# Changes to a minibinder against a nonstructural protein

Target, a nonstructural protein or one domain of it: MTPPTATQLAEEVKRLAAEYPDKQAACQYFESDTGEPCCIVGHALAKFGYTYADAAKRQWNTGVDVGELFHKGVIALGDGESYDLLDGLREVQSAQDDGLPWGEAVKALSE

Starting binder: LLEEFLRAFDLPAFLGFVEYRYNDYRNLHPGASEAETQAYVAHAARQYVEYEFHLFLKRKAREAQ

Folding the sequences together gives this model.
Amino acid sequence: MTPPTATQLAEEVKRLAAEYPDKQAACQYFESDTGEPCCIVGHALAKFGYTYADAAKRQWNTGVDVGELFHKGVIALGDGESYDLLDGLREVQSAQDDGLPWGEAVKALSE
Amino acid sequence: LLEEFLRAFDLPAFLGFVEYRYNDYRNLHPGASEAETQAYVAHAARQYVEYEFHLFLKRKAREAQ
Repeated sequence: MTPPTATQLAEEVKRLAAEYPDKQAACQYFESDTGEPCCIVGHALAKFGYTYADAAKRQWNTGVDVGELFHKGVIALGDGESYDLLDGLREVQSAQDDGLPWGEAVKALSE
Repeated sequence: LLEEFLRAFDLPAFLGFVEYRYNDYRNLHPGASEAETQAYVAHAARQYVEYEFHLFLKRKAREAQ
């Protein structure tokens, strides 16, 4: 599998937040009991073909932020993409973990 | 500035990252040569250090405010 770029992930995160602006999810990427995506980044990763089994096998389902996903090769930085985009995605994740709904958390990508 | 980054650099975490990427690549590509695996890991290691330096510069900019 070719990992999604930070831009691809950010665009899907924006789409999800626009569709479900009031949704709140302070959780891991995938629910271990159902295998379903849980947090906004987990849903976006699932769009690109990742599963709970992938996250568990490669040890990133819990305790790993977006920066570490990049370090682990789960997401990539495409040519000309800024590291600031990874920072924005980490801030979306942090805001969601603090309890903000997706429509508010996604504003980190607009800055 | 580079000296400050190098003093703050978490070498054990970096070495753990290198081992993780090596093993991950071998698991996904068991037929890959050692040279191919090393090239993959070298690329990942460059990106790791570049991103860590980016984060360091961001932190220094905040501290200067």

All structures and binding outcomes here are computed from models of the target and binder together, and none is measured.

Trial 1. F17Y/L55G changes F17 on binder helix 2, which rests against target H71, and L55 on helix 3, which grazes target D87 and R90. Predicted affinity falls sharply, and the starting design is retained. The variant cannot be placed reliably on the target. The added hydroxyl may fit poorly, or glycine may loosen the helix.

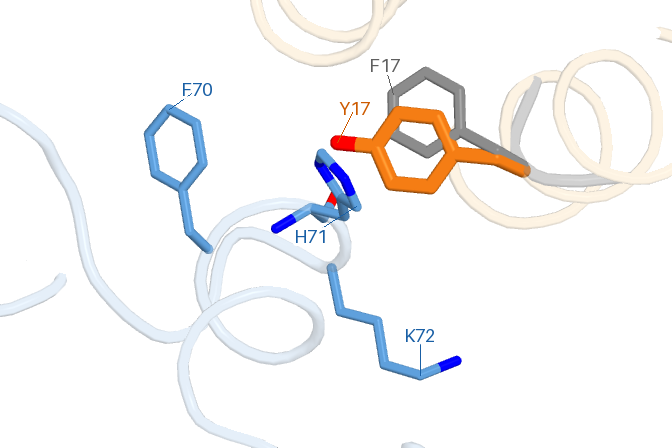
F17Y overlaid on the earlier design's pose, with the old side chain gray, the new one orange and target F70, H71 and K72 blue. Only one of the repeated predictions is pictured each time, with dashes for its possible hydrogen bonds; the discussion ignores those that don't recur across predictions.

Trial 2. Y48P replaces a helix 3 tyrosine that leans on target H71. The change is predicted to be harmless but is not kept. Proline touches target F70 and H71, and nearby contacts shift: binder F17 reaches target E68 and K72, binder Q47 hydrogen-bonds to the backbone of target L77, and binder Y51 leaves target H71. The gains may offset proline's usual cost in a helix.

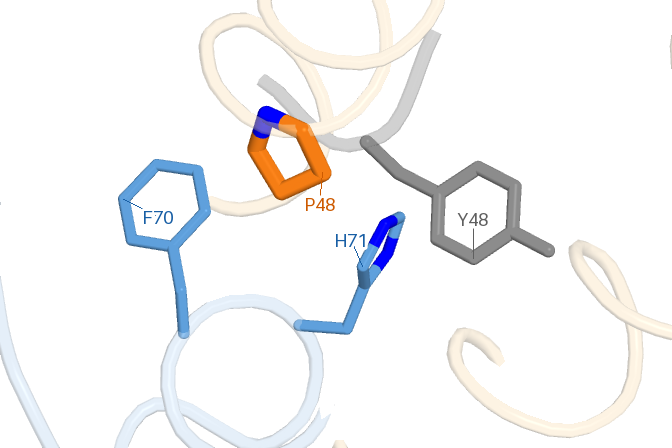
Y48P beside target F70 and H71.

Trial 3. N27D puts an acid at a helix 2 position with no lasting target contact. Predicted affinity holds level, and N27 stays. The aspartate finds no steady partner either, which probably explains the indifference.

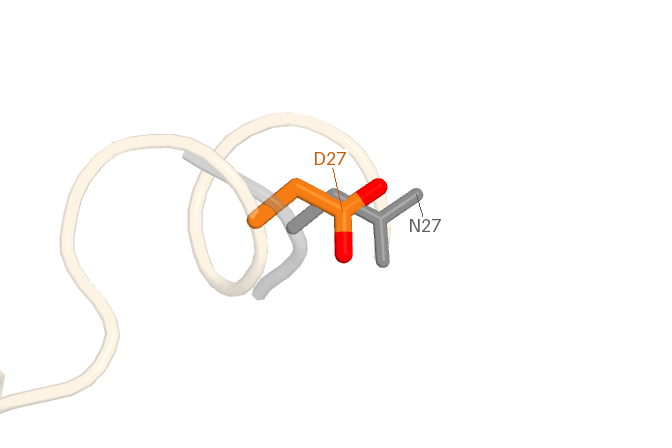
N27D, with no target residue close enough to draw.

Trial 4. F17M exchanges the ring lying against target H71 for a flexible, unbranched side chain. Predicted affinity rises greatly, making this the best design so far. Methionine touches the same histidine, so the contacts alone do not explain the gain. It may settle into a space that a rigid ring fits awkwardly.

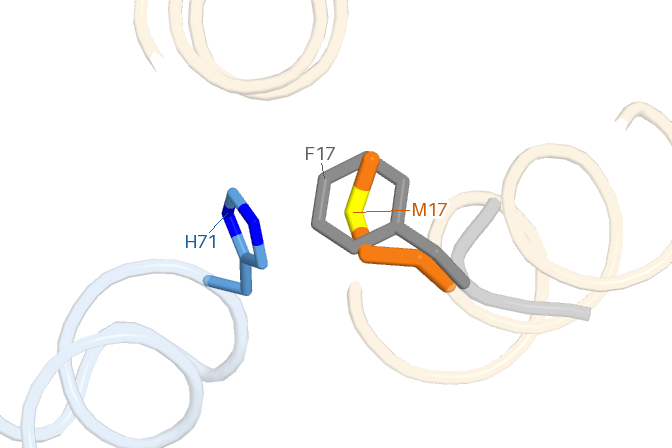
F17M beside target H71.

Trial 5. H43G/Q47E alters helix 3, where H43 has no steady target partner and Q47 sits against target F70. The pair is predicted to be helpful and is carried forward. G43 stays off the target, E47 keeps the F70 contact, and binder M17 now also reaches target K72. A small adjustment in fit may be responsible, though neither change can be credited alone.

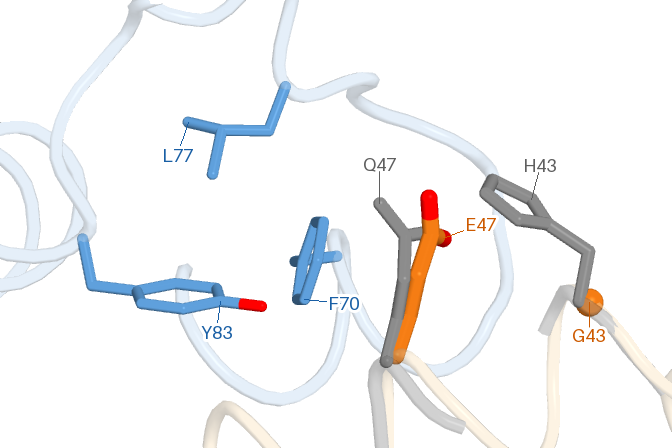
H43G/Q47E with target F70, L77 and Y83.

Trial 6. Y51K replaces a helix 3 tyrosine that nestles among target G67, F70, H71, Y83 and L86 and hydrogen-bonds to target D87. Predicted affinity falls steeply, so Y51 stays. No dependable bound arrangement emerges. One possibility is that lysine's positive charge is poorly accommodated among these largely nonpolar neighbors, close to target R90.

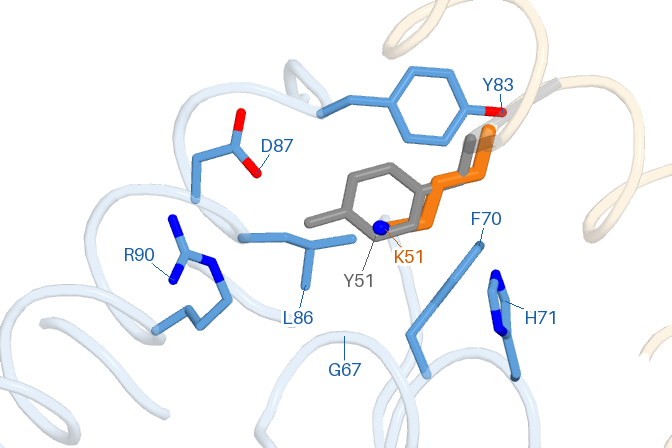
Y51K among target G67, F70, H71, Y83, L86, D87 and R90.

Trial 7. E47L/E50D changes two helix 3 glutamates: E47 touches target F70, while E50 lies against target Y83 and hydrogen-bonds to it. Predicted affinity is about unchanged, and the pair is set aside. L47 only brushes those two rings, and the shorter D50 still touches Y83 but loses the hydrogen bond. That bond therefore seems dispensable, unless leucine compensates for it.

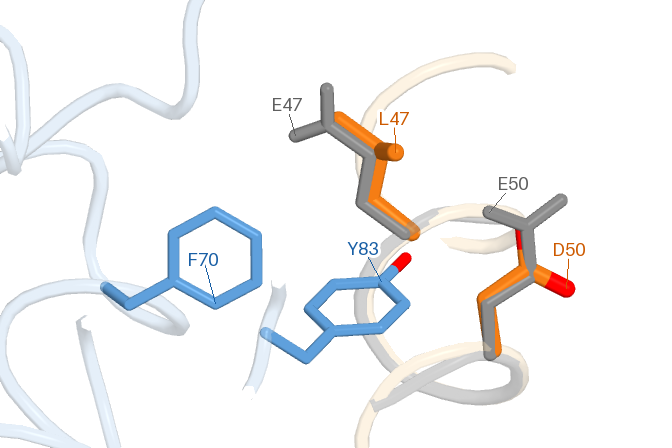
E47L/E50D beside target F70 and Y83.

Trial 8. M17F/R46K restores phenylalanine where methionine touches target H71 and K72, and swaps a helix 3 arginine that has no stable target contact. The combination is predicted to be very harmful and is dropped. F17 touches H71 but not K72, and K46 stays off the target. Given trial 4, losing methionine is the likely cause.

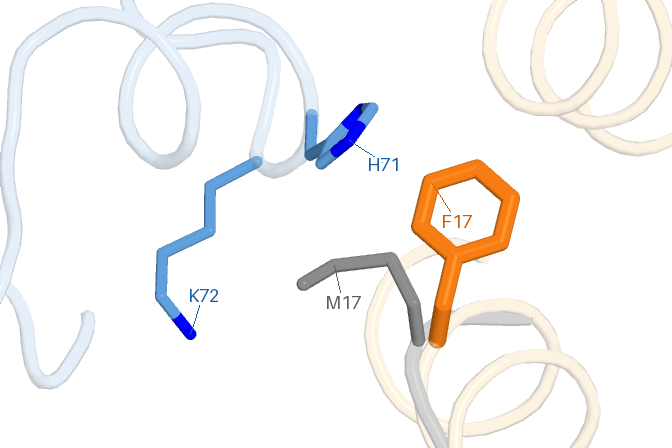
M17F beside target H71 and K72.

Trial 9. Y20F/L55F changes both contacting helices. On helix 2, Y20 lies against target R58 and K72 and hydrogen-bonds to the R58 backbone; on helix 3, L55 skims target D87 and R90. Predicted affinity falls a long way, and neither change is kept. F20 retains the packing without the hydrogen bond, F55 meets target R90, and binder Y51 gains a hydrogen bond to that arginine. The missing hydroxyl or the added bulk at 55 could outweigh these new contacts.

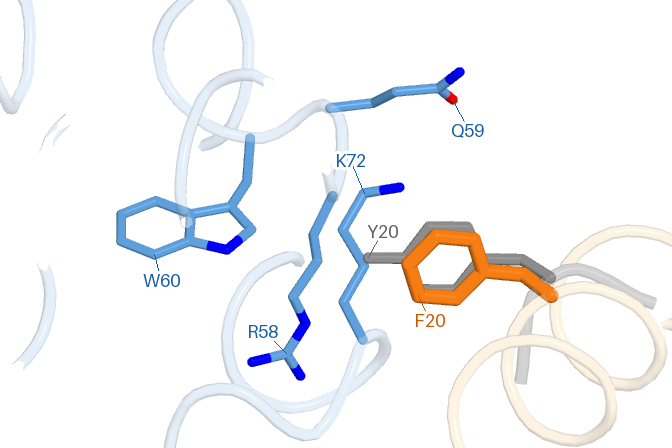
Y20F with target R58, Q59, W60 and K72.

Trial 10. E3R/E4Q replaces two helix 1 glutamates, neither in sustained contact with the target. Predicted affinity rises, and both changes join the best design so far. The new residues also stay clear of the target, so contacts offer no explanation. A less negative binder may better suit a site containing target D84 and D87.

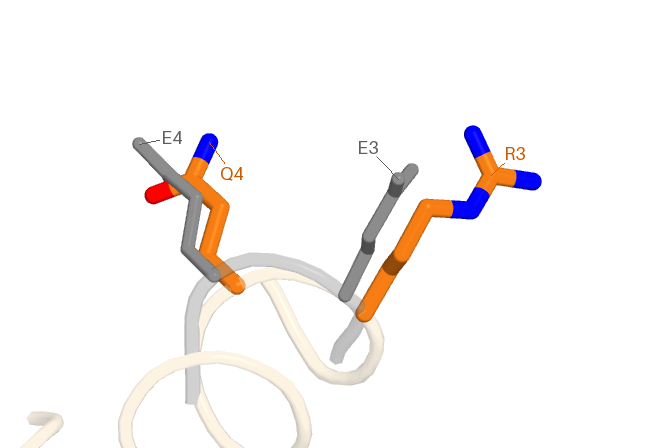
E3R/E4Q, with no target residue within drawing range.

Trial 11. V18L/Y40D changes a helix 2 valine and a helix 3 tyrosine, both without steady target partners. Together they are predicted to be helpful, and both carry forward. Neither new residue engages the target, and binder Y51 loses its contact with target G67. The contacts leave the gain unexplained, though the binder's helices may sit differently against each other.

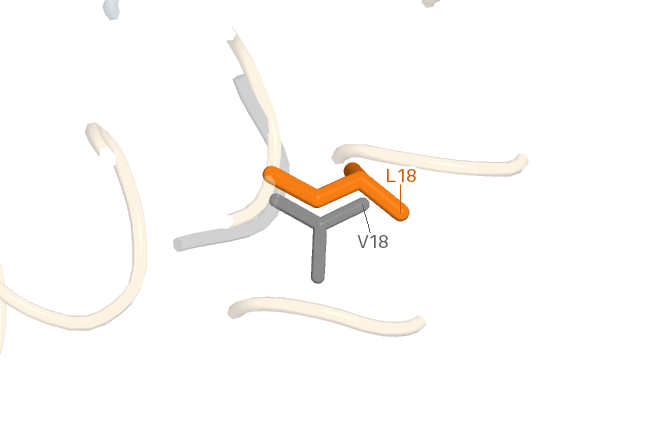
V18L, with no target residue near enough to show.

Trial 12. Y51D puts a short acid in place of the ring that touches target F70, H71, Y83 and L86 and hydrogen-bonds to target D87. Predicted affinity barely moves, and Y51 is retained. D51 hydrogen-bonds to H71, touches Y83 and forms a salt bridge with target R90, though it sits near the like charge of D87. Binder L55 settles against R90, while binder E52 loses its hydrogen bond to H71. The new polar contacts plausibly repay the lost packing, whereas the lysine of trial 6 could not pair with an arginine.

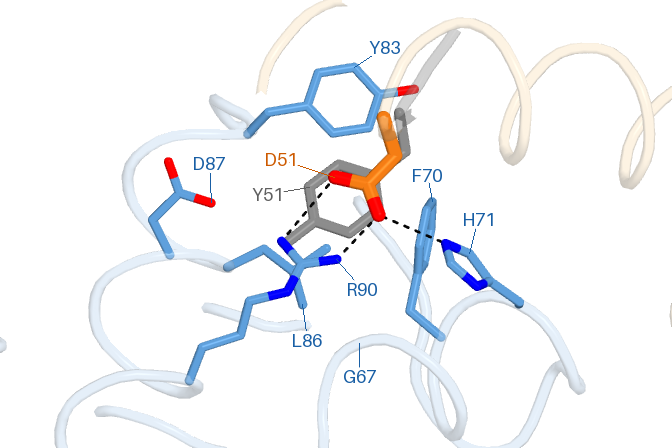
Y51D among target G67, F70, H71, Y83, L86, D87 and R90.

Trial 13. Y20F/K58A removes the hydroxyl that bonds to the backbone of target R58, along with the binder's helix 3 lysine that forms salt bridges with target D84 and D87. Predicted affinity falls, and the pair is discarded. F20 rests against target R58, Q59 and K72, while A58 has no lasting contact. The lost polar interactions probably account for the fall, in unknown shares.

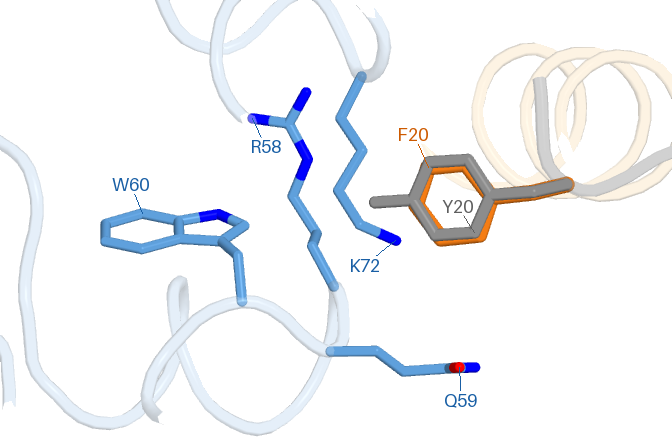
Y20F beside target R58, Q59, W60 and K72.

Trial 14. Y20R/K58I replaces the tyrosine lying against target R58 and K72 and the lysine paired with target D84 and D87. This is predicted to be severely harmful, so both original residues stay. The model gives no trustworthy placement of the binder. Arginine may be repelled by its two basic neighbors on the target, and isoleucine cannot form salt bridges.

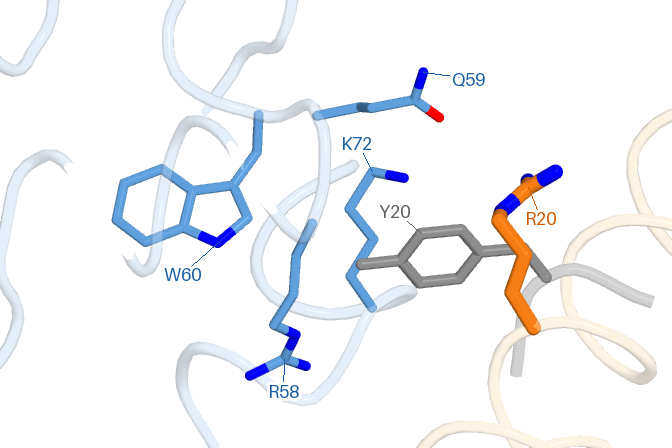
Y20R with target R58, Q59, W60 and K72.

Trial 15. M17F/R21E changes two residues a turn apart on helix 2. M17 touches target H71 and K72, and R21 lies along K72 and hydrogen-bonds to the H71 backbone. Predicted affinity falls heavily, leaving the best design so far in place. F17 keeps only H71, which E21 scarcely reaches, and binder E47 and E50 lose their packing against target F70 and Y83, respectively. Phenylalanine is already disfavored here, and glutamate may add to the cost because it cannot donate arginine's hydrogen bond.

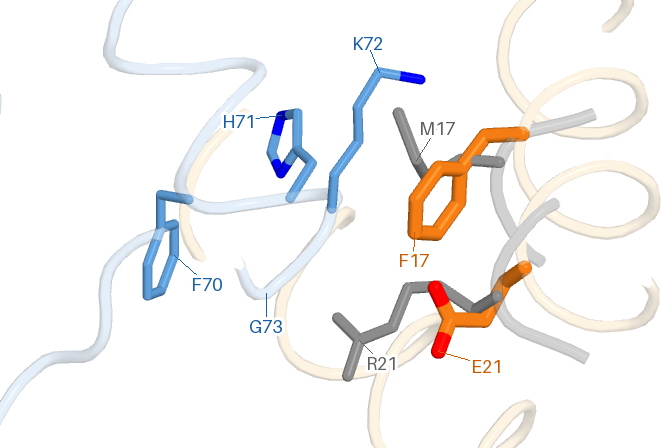
M17F/R21E with target F70, H71, K72 and G73.

Trial 16. K58P changes only the binder lysine that bridges target D84 and D87. It is predicted to be harmful and is not adopted. Proline makes no steady target contact. Lost charge pairing is the likely reason, consistent with trials 13 and 14, although proline may also distort helix 3.

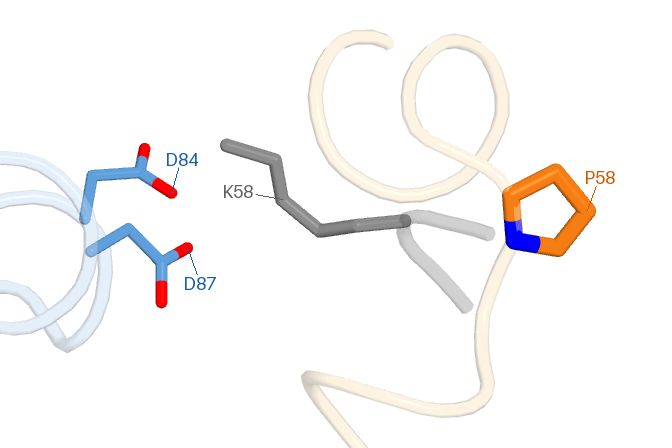
K58P beside target D84 and D87.

Trial 17. L28M/L55I alters two peripheral leucines: L28 on helix 2 brushes target R58, and L55 brushes target D87 and R90. The pair is predicted to be harmless, and the leucines stay. M28 now rests on R58 and I55 on D87. Binder Y51 and H54 both lose their hydrogen bonds to D87, but Y51 regains target G67 and H54 bonds to target D84. The gains and losses appear to cancel.

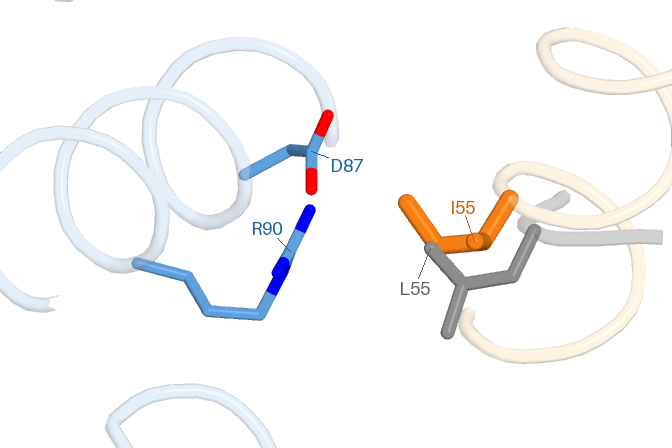
L55I beside target D87 and R90.

Trial 18. D24S/E50F replaces the helix 2 aspartate that forms a salt bridge with target R58 and the glutamate that touches and hydrogen-bonds to target Y83. Predicted affinity falls, so both acids remain. S24 hardly reaches R58, and F50 lies against Y83 without a hydrogen bond. Since trial 7 tolerates losing that bond, the salt bridge is the stronger suspect, although neither change is tested alone.

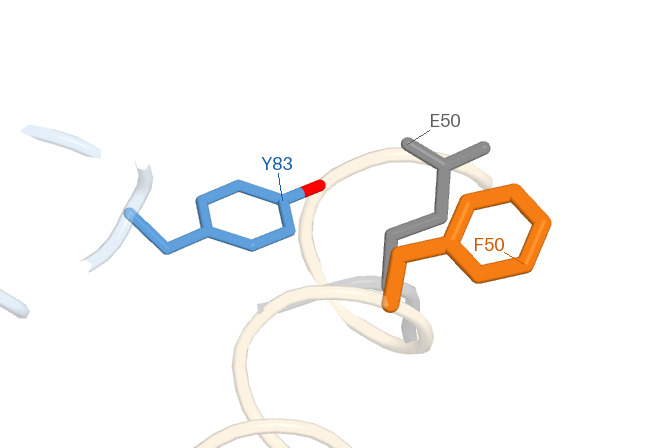
E50F beside target Y83.

Trial 19. L28Y/H54R changes the leucine grazing target R58 and a helix 3 histidine that touches target Y83 and D84 and hydrogen-bonds to target D87. The result is a large fall in predicted affinity, and the pair is rejected. Y28 lies against R58, while R54 keeps histidine's packing and trades the D87 bond for a salt bridge with D84. Trial 17 loses the same bond at no net cost, so the contacts explain little; either larger side chain may strain the fit.

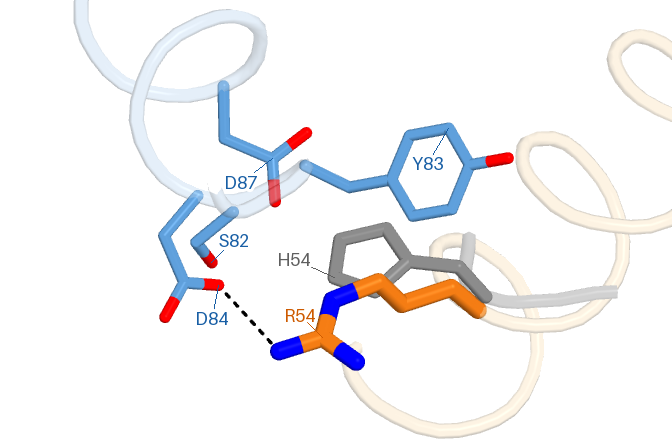
H54R with target S82, Y83, D84 and D87.

The best design overall comes from trial 11 and carries E3R/E4Q/F17M/V18L/Y40D/H43G/Q47E. Its predicted affinity is far above that of the starting binder, and its interface is modeled with confidence.

Final binder: LLRQFLRAFDLPAFLGMLEYRYNDYRNLHPGASEAETQADVAGAAREYVEYEFHLFLKRKAREAQ

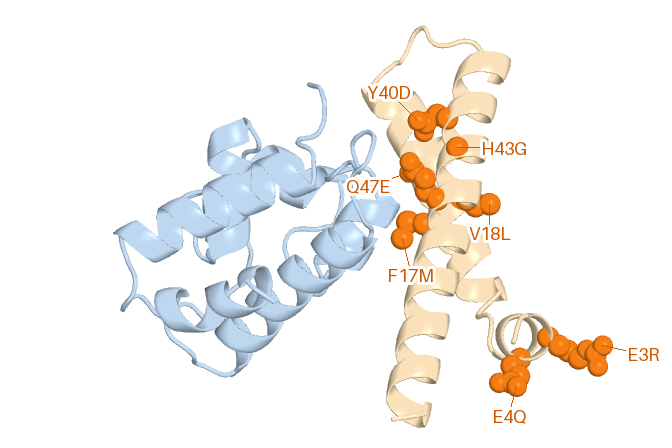
The final complex, with the target pale blue, the binder pale orange and side chains that differ from the start shown as orange spheres.

On binder helix 2, the predictions favor flexible methionine over an aromatic ring at 17, against target H71 and K72. They also favor keeping Y20 and R21, which combine packing with hydrogen bonds to the target backbone, and an acid at 24 facing target R58. The evidence for those three comes only from paired changes.

On helix 3, they favor lysine at 58 for target D84 and D87 and, less certainly, histidine at 54. Position 51 accepts either a tyrosine spanning target F70, H71, Y83 and L86 or an aspartate pairing with target R90. Binder positions 47, 48 and 50 allow some variation, and changes away from the interface, including a less acidic helix 1, can raise predicted affinity.

The predictions argue against lysine at binder position 51, phenylalanine at 17 and proline at 58. Paired changes also suggest avoiding arginine at 20 or 54, glutamate at 21, tyrosine at 28, and glycine or phenylalanine at 55, even where the substitution adds a contact.